Nanobody mutations against a ricin B lectin domain-containing protein

Target, a ricin B lectin domain-containing protein from Streptosporangiales: MRTSSKTTAVVVTALTVLSLSPAASSQAVASSAGPGRAHVNGATGMCLAVGGGEVKAGKPVIQWPCIGSKAQRWIHRSDRRLVNVKTGLCLAIGRGEKKQGKVAIQWPCTDGGLAQEWVYDGMQRLRNRATGMCLAIGSGEKLKGKKAIQWPCKITSEQAWFRR

Starting nanobody: QVQLQESGGGLVQAGGSLRLSCAASGSISSFGLMGWYRQAPGKLRELVAAISSSDGTDYADSVKGRFTISRDNAKNTVYLQMNSLKAEDTAVYYCNAISPGYGTVLEYWGQGTQVTVSS

Predicted structure:
Amino acid sequence: MRTSSKTTAVVVTALTVLSLSPAASSQAVASSAGPGRAHVNGATGMCLAVGGGEVKAGKPVIQWPCIGSKAQRWIHRSDRRLVNVKTGLCLAIGRGEKKQGKVAIQWPCTDGGLAQEWVYDGMQRLRNRATGMCLAIGSGEKLKGKKAIQWPCKITSEQAWFRR
Amino acid sequence: QVQLQESGGGLVQAGGSLRLSCAASGSISSFGLMGWYRQAPGKLRELVAAISSSDGTDYADSVKGRFTISRDNAKNTVYLQMNSLKAEDTAVYYCNAISPGYGTVLEYWGQGTQVTVSS
Repeated sequence: MRTSSKTTAVVVTALTVLSLSPAASSQAVASSAGPGRAHVNGATGMCLAVGGGEVKAGKPVIQWPCIGSKAQRWIHRSDRRLVNVKTGLCLAIGRGEKKQGKVAIQWPCTDGGLAQEWVYDGMQRLRNRATGMCLAIGSGEKLKGKKAIQWPCKITSEQAWFRR
Repeated sequence: QVQLQESGGGLVQAGGSLRLSCAASGSISSFGLMGWYRQAPGKLRELVAAISSSDGTDYADSVKGRFTISRDNAKNTVYLQMNSLKAEDTAVYYCNAISPGYGTVLEYWGQGTQVTVSS
């Protein structure tokens, strides 16, 4: 006689209900534990960067030749913020302003608010959730230090950003 | 060095269909973007359709609903299915591919294939 077969560990079967929690999606997020990634512009081959790795709120984000520095690496968090590895600041469109050509900046990361939320679409474009616009290097110009801007989303290589 | 070779162009009556193919001499899975451009006589080359490495697609407004871009990585080929063709679709169609590297961008073009739509 074995009462130890007490399928009260069948509480485990209640676990099947708990498995509704999308563990797979959580694990996908958790698996991104690396030191961040470069985001390489499709038109210019340059990396999204904070110049000099300067920890300064409001500093424009630029493109720069890819040199492997932490100032060119970004963590794309599960809350859709892009956090610079060197500075700890978030990529932002100031006040979520829907102005074409507005420069993207780094800013202290905030809880909530869509102006710091960025999503990749299927065309490798980074869309700002506050403005609906795409991160771009204007005219695909191969000028180091050129500021990244927001622009209406188009099928252009200057709005494509490839993670490395 | 990857080469792109277009095929499937030709003469077709308005309202007809054609399927263009762009065969690459190497793997296309590493390309970040591939697409089709077209150029009519006396006009600038214009983007028609694009497909990303993650199979996202987008189209010029003039062809939405009529053209479909797709790819087959096993065959290293990108396709453009063109339905409900119109005279204004007459052009040379070019395949394009972009392989952005670390600090560089490699861009490839095919030689073009003529599409002629007659009434």

The site is made mostly of strands and loops. On one side, the binder's CDR2 meets target Gly122, Met123, Arg125 and Ile155. On the other, CDR3 reaches target Gly42, Gly45, Cys66 and Arg164, and shares target Phe162 with CDR1. Numbering is sequential along each chain and follows no antibody scheme.

Nothing here is measured; all structures and outcomes are computed. Each round mutates the reference, the best design so far, and is compared with it.

Round 1 makes T57V in CDR2, where the threonine only grazes target Met123. Our calculations indicate that the mutation is about neutral toward complex formation, and it is not kept. Valine grazes the same residue, suggesting that the hydroxyl matters little. Binder Leu33 loses its packing on target Phe162.

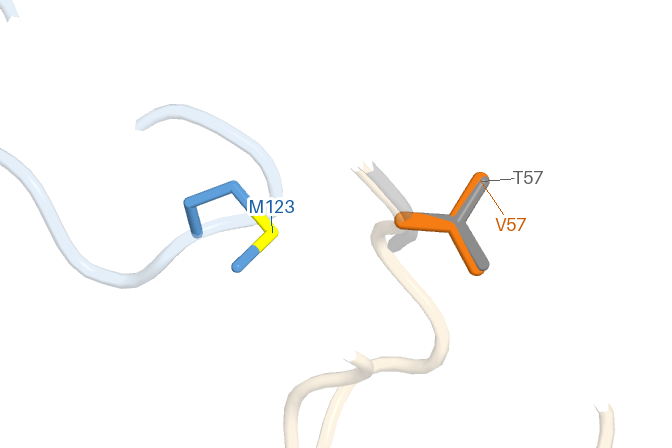
T57V beside target Met123, with the old side chain in gray, the new one in orange and the target in blue. Dashes in these pictures mark polar contacts in a single prediction; the text goes by what most predictions agree on, which may be fewer bonds.

Round 2 combines D58Y and T104K. Binder Asp58 lies against target Met123 and Ile155 and forms a salt bridge with Arg125, while binder Thr104 skims target Gly45. The variant shows poorer predicted binding and is dropped. It has no reliable pose, but trading a charge partner of target Arg125 for a bulky neutral ring is a plausible cost. The lysine may also contribute.

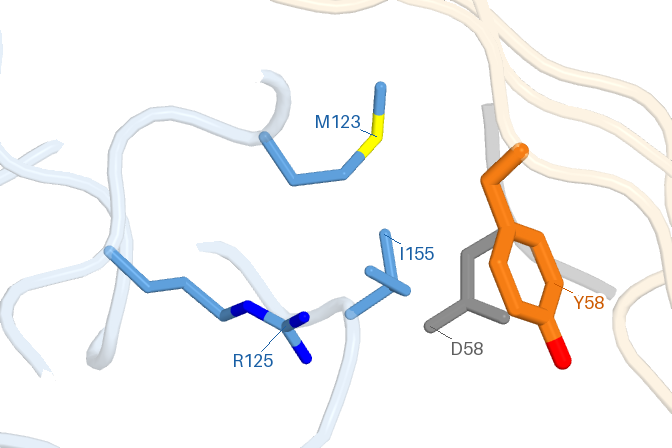
D58Y with target Met123, Arg125 and Ile155.

Round 3 makes Y102W and T104N in CDR3. The tyrosine rests on target Cys66 and Arg164, and the threonine skims Gly45. Variant and reference are predicted to bind about equally, so the reference stays. In a shifted pose, tryptophan adds target Gln27 and Ala38 to the tyrosine's partners, asparagine stays marginal, and binder Leu33 loses its packing on target Phe162. Gains and losses may cancel.

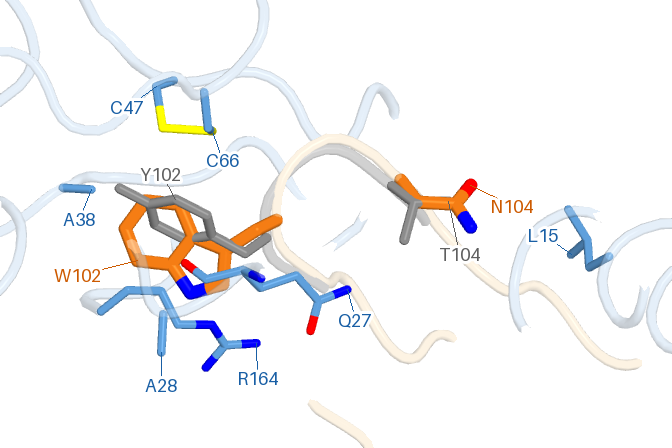
Y102W and T104N with target residues including Gln27, Ala38, Cys66 and Arg164.

Round 4 pairs G56V with P100Y. Binder Gly56 lightly touches target Gly122 and Met123. Binder Pro100 sits against target Gly42 and Phe162, and its backbone hydrogen-bonds to Arg164. Predicted binding strength shrinks, and the pair is discarded. No dependable pose emerges. Either larger side chain could crowd the interface, and removing proline could loosen CDR3.

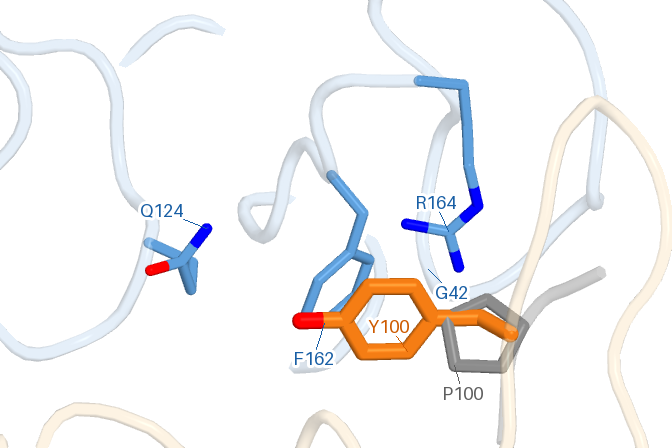
P100Y laid onto the earlier pose, with target Gly42, Gln124, Phe162 and Arg164.

Round 5 makes Y59V in CDR2, where the tyrosine just reaches target Ile155. Calculations indicate that the mutation favors complex formation, and the variant becomes the reference. Valine touches that isoleucine just as lightly, and binder Leu33 eases off target Phe162. These contacts do not explain the gain.

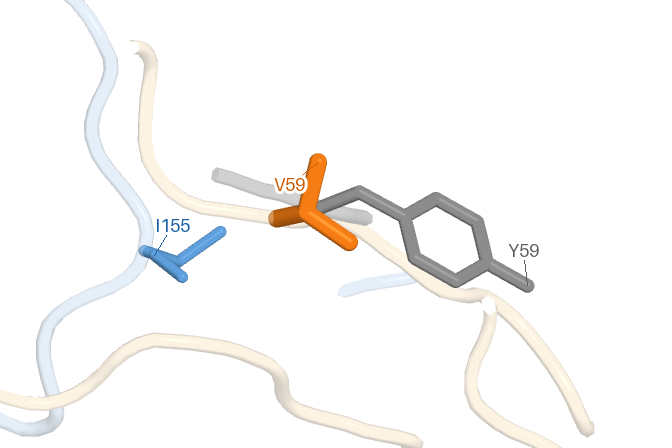
Y59V beside target Ile155.

Round 6 combines L33W in CDR1 with S54R in CDR2. The leucine now only brushes target Met123, Ser157 and Phe162, and the serine hydrogen-bonds to the backbone of target Gly122. The variant shows far better predicted binding, and both mutations carry forward.

Binder Trp33 packs against target Met123, Ile155, Thr156, Ser157, Ala160 and Phe162 and hydrogen-bonds to the Met123 backbone. Binder Arg54 lies along target Gln124, despite the like charge of target Arg163 nearby, and binder Ser53 gains a hydrogen bond to that glutamine. The indole probably fills space that leucine leaves open while supplying a hydrogen-bond donor, though this round cannot divide the credit.

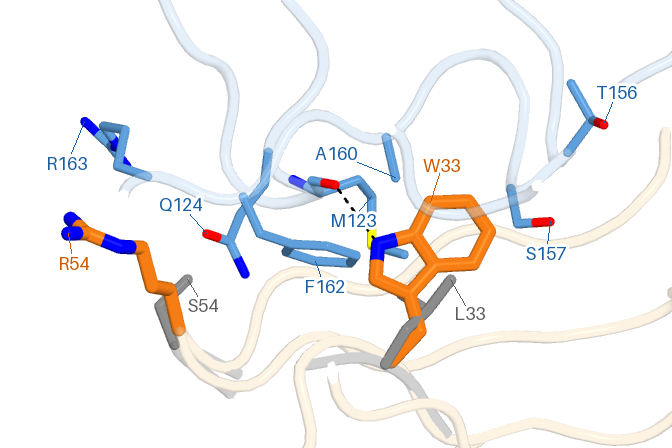
L33W and S54R with target Met123, Gln124, Thr156, Ser157, Ala160, Phe162 and Arg163.

Round 7 makes R54K, replacing the arginine that lies on target Gln124 near Arg163. The variant is predicted to bind more weakly than the reference and is dropped. Lysine still meets target Gln124, but the pose shifts and binder Ser53 loses its hydrogen bond there. Positive charge alone seems insufficient, and arginine's broad, flat end may hold this arrangement better.

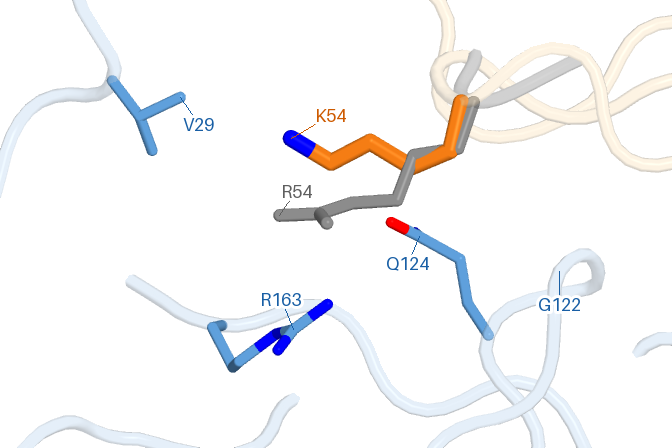
R54K with target Val29, Gly122, Gln124 and Arg163.

Round 8 makes P100R and G101W. The proline now contacts target Val40 and Phe162 and keeps its backbone bond to Arg164, which the glycine grazes. Predicted binding strength shrinks sharply, and the reference stands. No pose is trustworthy enough to read. Two large residues may disrupt a bend shaped by proline and glycine, which would fit the loss when proline is replaced in round 4.

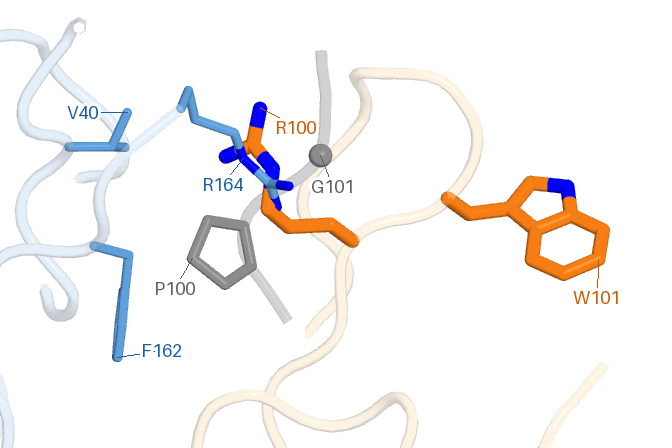
P100R and G101W laid onto the earlier pose, with target Val40, Phe162 and Arg164.

Round 9 pairs G101V with E107K in CDR3. The glycine has slight contact with target Arg164, and the glutamate with target Ala9. Calculations indicate that the pair favors complex formation, and both enter the reference. The pose shifts, and binder Lys107 settles against target Ala43 and hydrogen-bonds to its backbone, while the valine stays marginal. The lysine contact is a plausible source of the gain, but valine could also help by stiffening the loop.

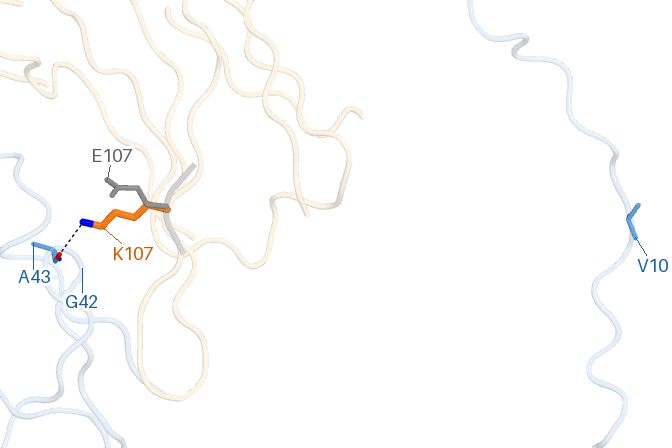
E107K with target Val10, Gly42 and Ala43.

Round 10 makes S30I and Y102E, at binder positions with no persistent target contact in the current pose. The variant shows essentially unchanged predicted binding and is not kept. Isoleucine finds no steady partner, and glutamate meets target Val29. Binder Ser52 gains a hydrogen bond to target Gln124, and binder Gly56 a backbone bond to target Gly122. Why these additions bring no benefit is unclear.

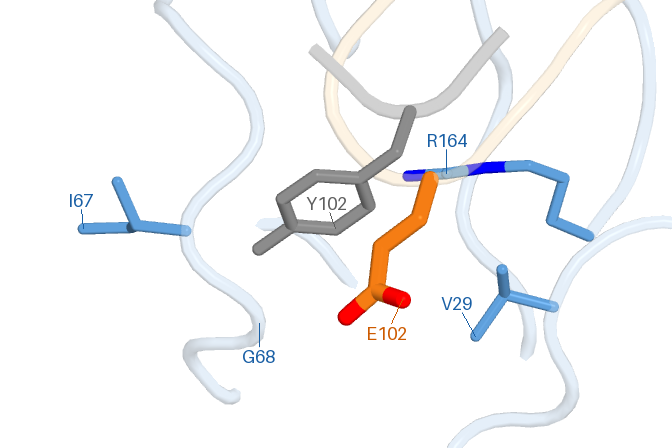
Y102E with target Val29, Ile67, Gly68 and Arg164.

Round 11 combines Y102F and V105A. The tyrosine has no steady partner, whereas the valine sits on target Gly45 and Phe162. The variant is expected to bind more weakly than the reference and is set aside. Phenylalanine reaches target Cys66, but alanine loses Phe162 and only skims Asn41, Gly42 and Gly45. The lost hydrophobic packing probably outweighs the new contact.

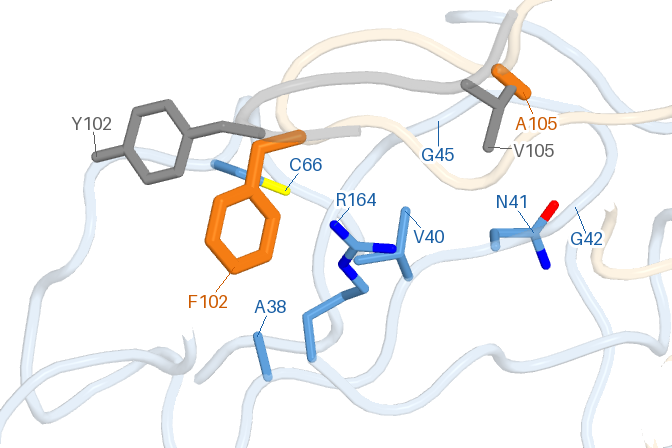
V105A and Y102F with target residues including Asn41, Gly42, Gly45 and Cys66.

Round 12 makes W33L and V101L. The tryptophan bonds to the target Met123 backbone and contacts Met123, Thr156, Ser157, Ala160 and Phe162; the valine grazes target Arg164. Modelled binding strength falls steeply, and neither mutation is kept. Binder Leu33 retains only target Phe162, binder Leu101 brushes target Val40 and Arg164, and binder Tyr102 gains target Cys66. Losing the indole's surface and hydrogen bond is the likeliest cause.

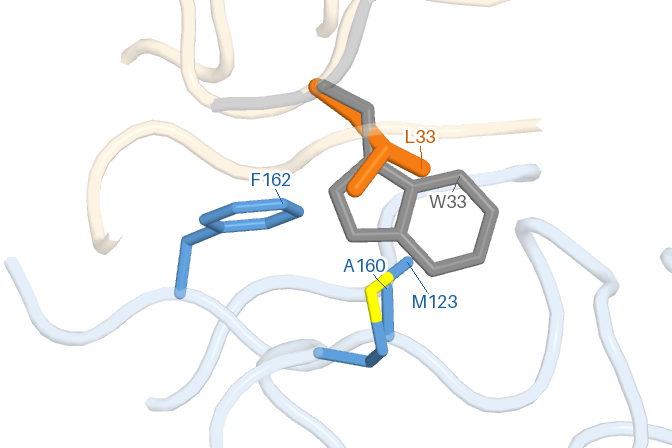
W33L with target Met123, Ala160 and Phe162.

Round 13 pairs G32V in CDR1 with T104Y. The glycine's backbone hydrogen-bonds to target Gln124, and the threonine skims target Val40 and Gly45. Calculations indicate that the pair strongly disfavors complex formation, so it is dropped. Valine meets target Phe162, while tyrosine only brushes Thr44, Gly45 and Lys142. Target Gln124 loses its contacts with binder positions 32, 53 and 54, and binder Val105 comes off target Gly45. A side chain at binder position 32 may upset this network, although the tyrosine could share the blame.

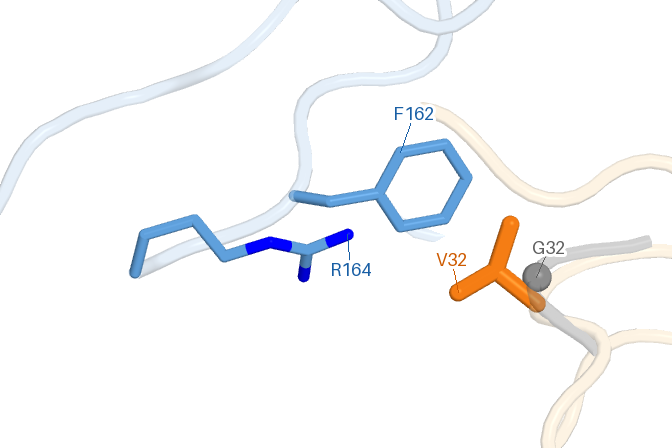
G32V with target Phe162 and Arg164.

Round 14 makes A50M in CDR2 and G103R in CDR3. The alanine rests on target Ile155, and the glycine grazes target Gly45 and Cys66. Predicted binding is about unchanged, and the reference stays. Methionine gives up target Ile155 and just reaches Met123, while arginine lies on target Cys66 and Ile67. The two extra hydrogen bonds of round 10 return. These changes may offset one another.

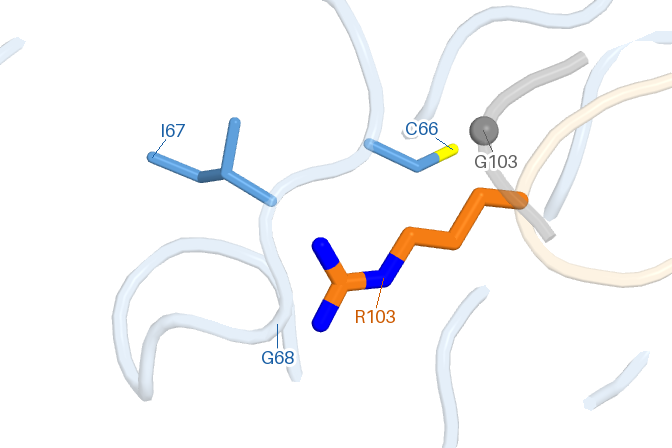
G103R with target Cys66, Ile67 and Gly68.

Round 15 restores two starting residues with W33L and V59Y. The tryptophan spans the target patch between Met123 and Phe162, and the valine grazes target Ile155. The variant is predicted to bind far more weakly than the reference and is discarded. Leucine again holds only target Phe162, and tyrosine stays marginal. Binder Ala50 leaves target Ile155, and binder Lys107 loses its bond to target Ala43. The result echoes round 12, though undoing Y59V may add to the cost.

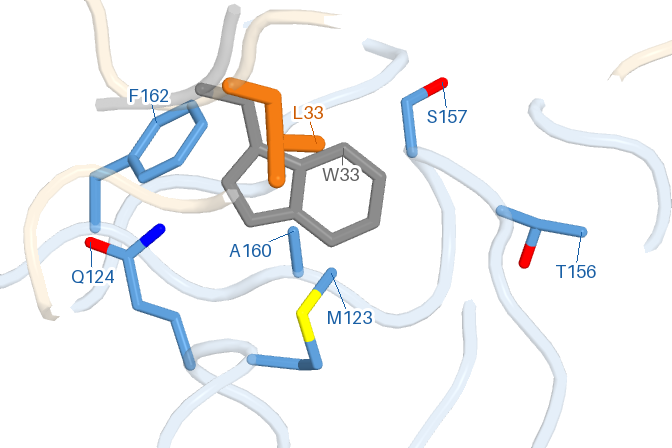
W33L with target Met123, Gln124, Thr156, Ser157, Ala160 and Phe162.

Round 16 combines W33F and G103S. The tryptophan covers the same patch and bonds to the target Met123 backbone; the glycine skims target Gly45 and Cys66. Computed binding strength shrinks greatly, and the reference stands. Serine makes the same light contacts as glycine, and phenylalanine keeps only its packing on target Met123. Binder Ala50 loses target Ile155. At target Gln124, binder Ser53 loses its bond and binder Arg54 trades packing for a hydrogen bond. An aromatic ring alone seems inadequate without the indole's size and NH group.

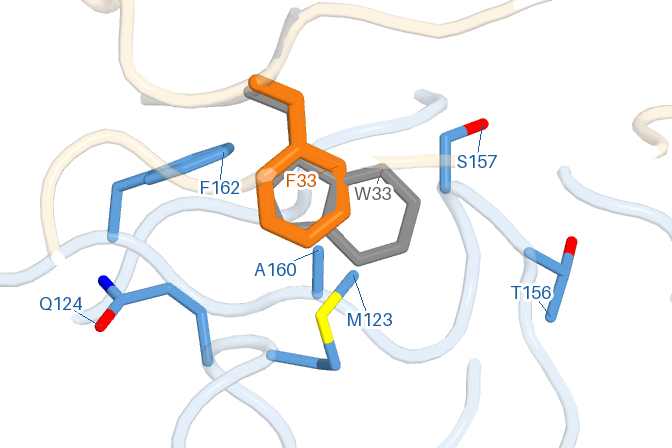
W33F with target Met123, Gln124, Thr156, Ser157, Ala160 and Phe162.

Round 17 makes T57N and Y102W. The threonine grazes target Met123, and the tyrosine has no lasting contact. Calculations indicate that the pair is about neutral toward complex formation, and it is not kept. Asparagine brushes target Met123, tryptophan brushes target Arg164, and the extra hydrogen bonds of round 10 reappear. Both positions probably lie too near the rim to matter much.

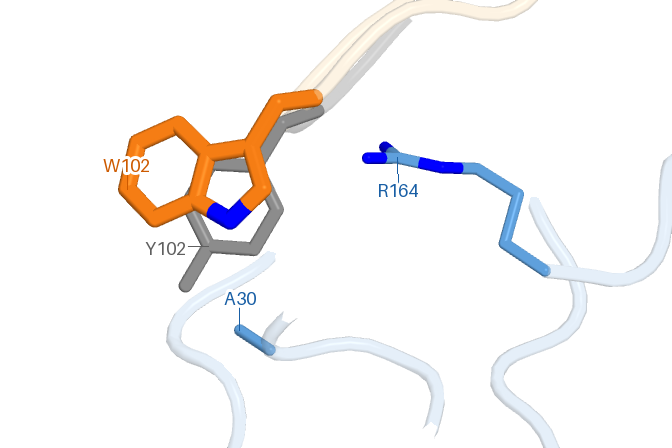
Y102W with target Ala30 and Arg164.

The best design is the reference from round 9, carrying L33W, S54R, Y59V, G101V and E107K. It is predicted to bind far better than the start, with a confidently modelled interface.

Final nanobody: QVQLQESGGGLVQAGGSLRLSCAASGSISSFGWMGWYRQAPGKLRELVAAISSRDGTDVADSVKGRFTISRDNAKNTVYLQMNSLKAEDTAVYYCNAISPVYGTVLKYWGQGTQVTVSS

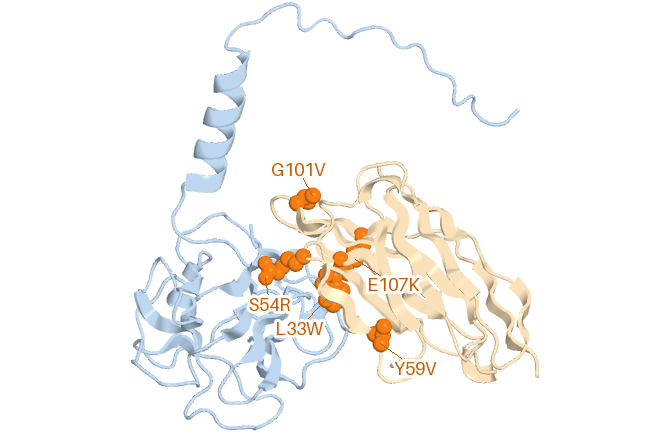
The final complex, with the target in pale blue, the binder in pale orange and the side chains that differ from the start as orange spheres.

Against this target, the predictions favor tryptophan at binder position 33, covering the patch from target Met123 to Phe162 and bonding to the Met123 backbone. It is never mutated alone, but every variant that removes it fares far worse. Around target Gln124, they favor binder Gly32, Ser53 and Arg54, with arginine preferred to lysine. The favored design also keeps acidic Asp58 opposite target Arg125, and puts its nonpolar Leu47 and Ala50 on target Ile155 and its Ile98, Pro100 and Val105 on target Phe162. Binder Lys107, which reaches the target Ala43 backbone, is favored together with binder Val101, and valine is preferred to tyrosine at binder position 59 for reasons the contacts leave open.

The predictions argue against leucine or phenylalanine at binder position 33, added bulk at 32 or 100, a smaller residue at 105 and loss of the acid at 58, although each warning rests on paired mutations. The substitutions tried at binder positions 30, 57, 102 and 103 bring no predicted gain, even where they add contacts.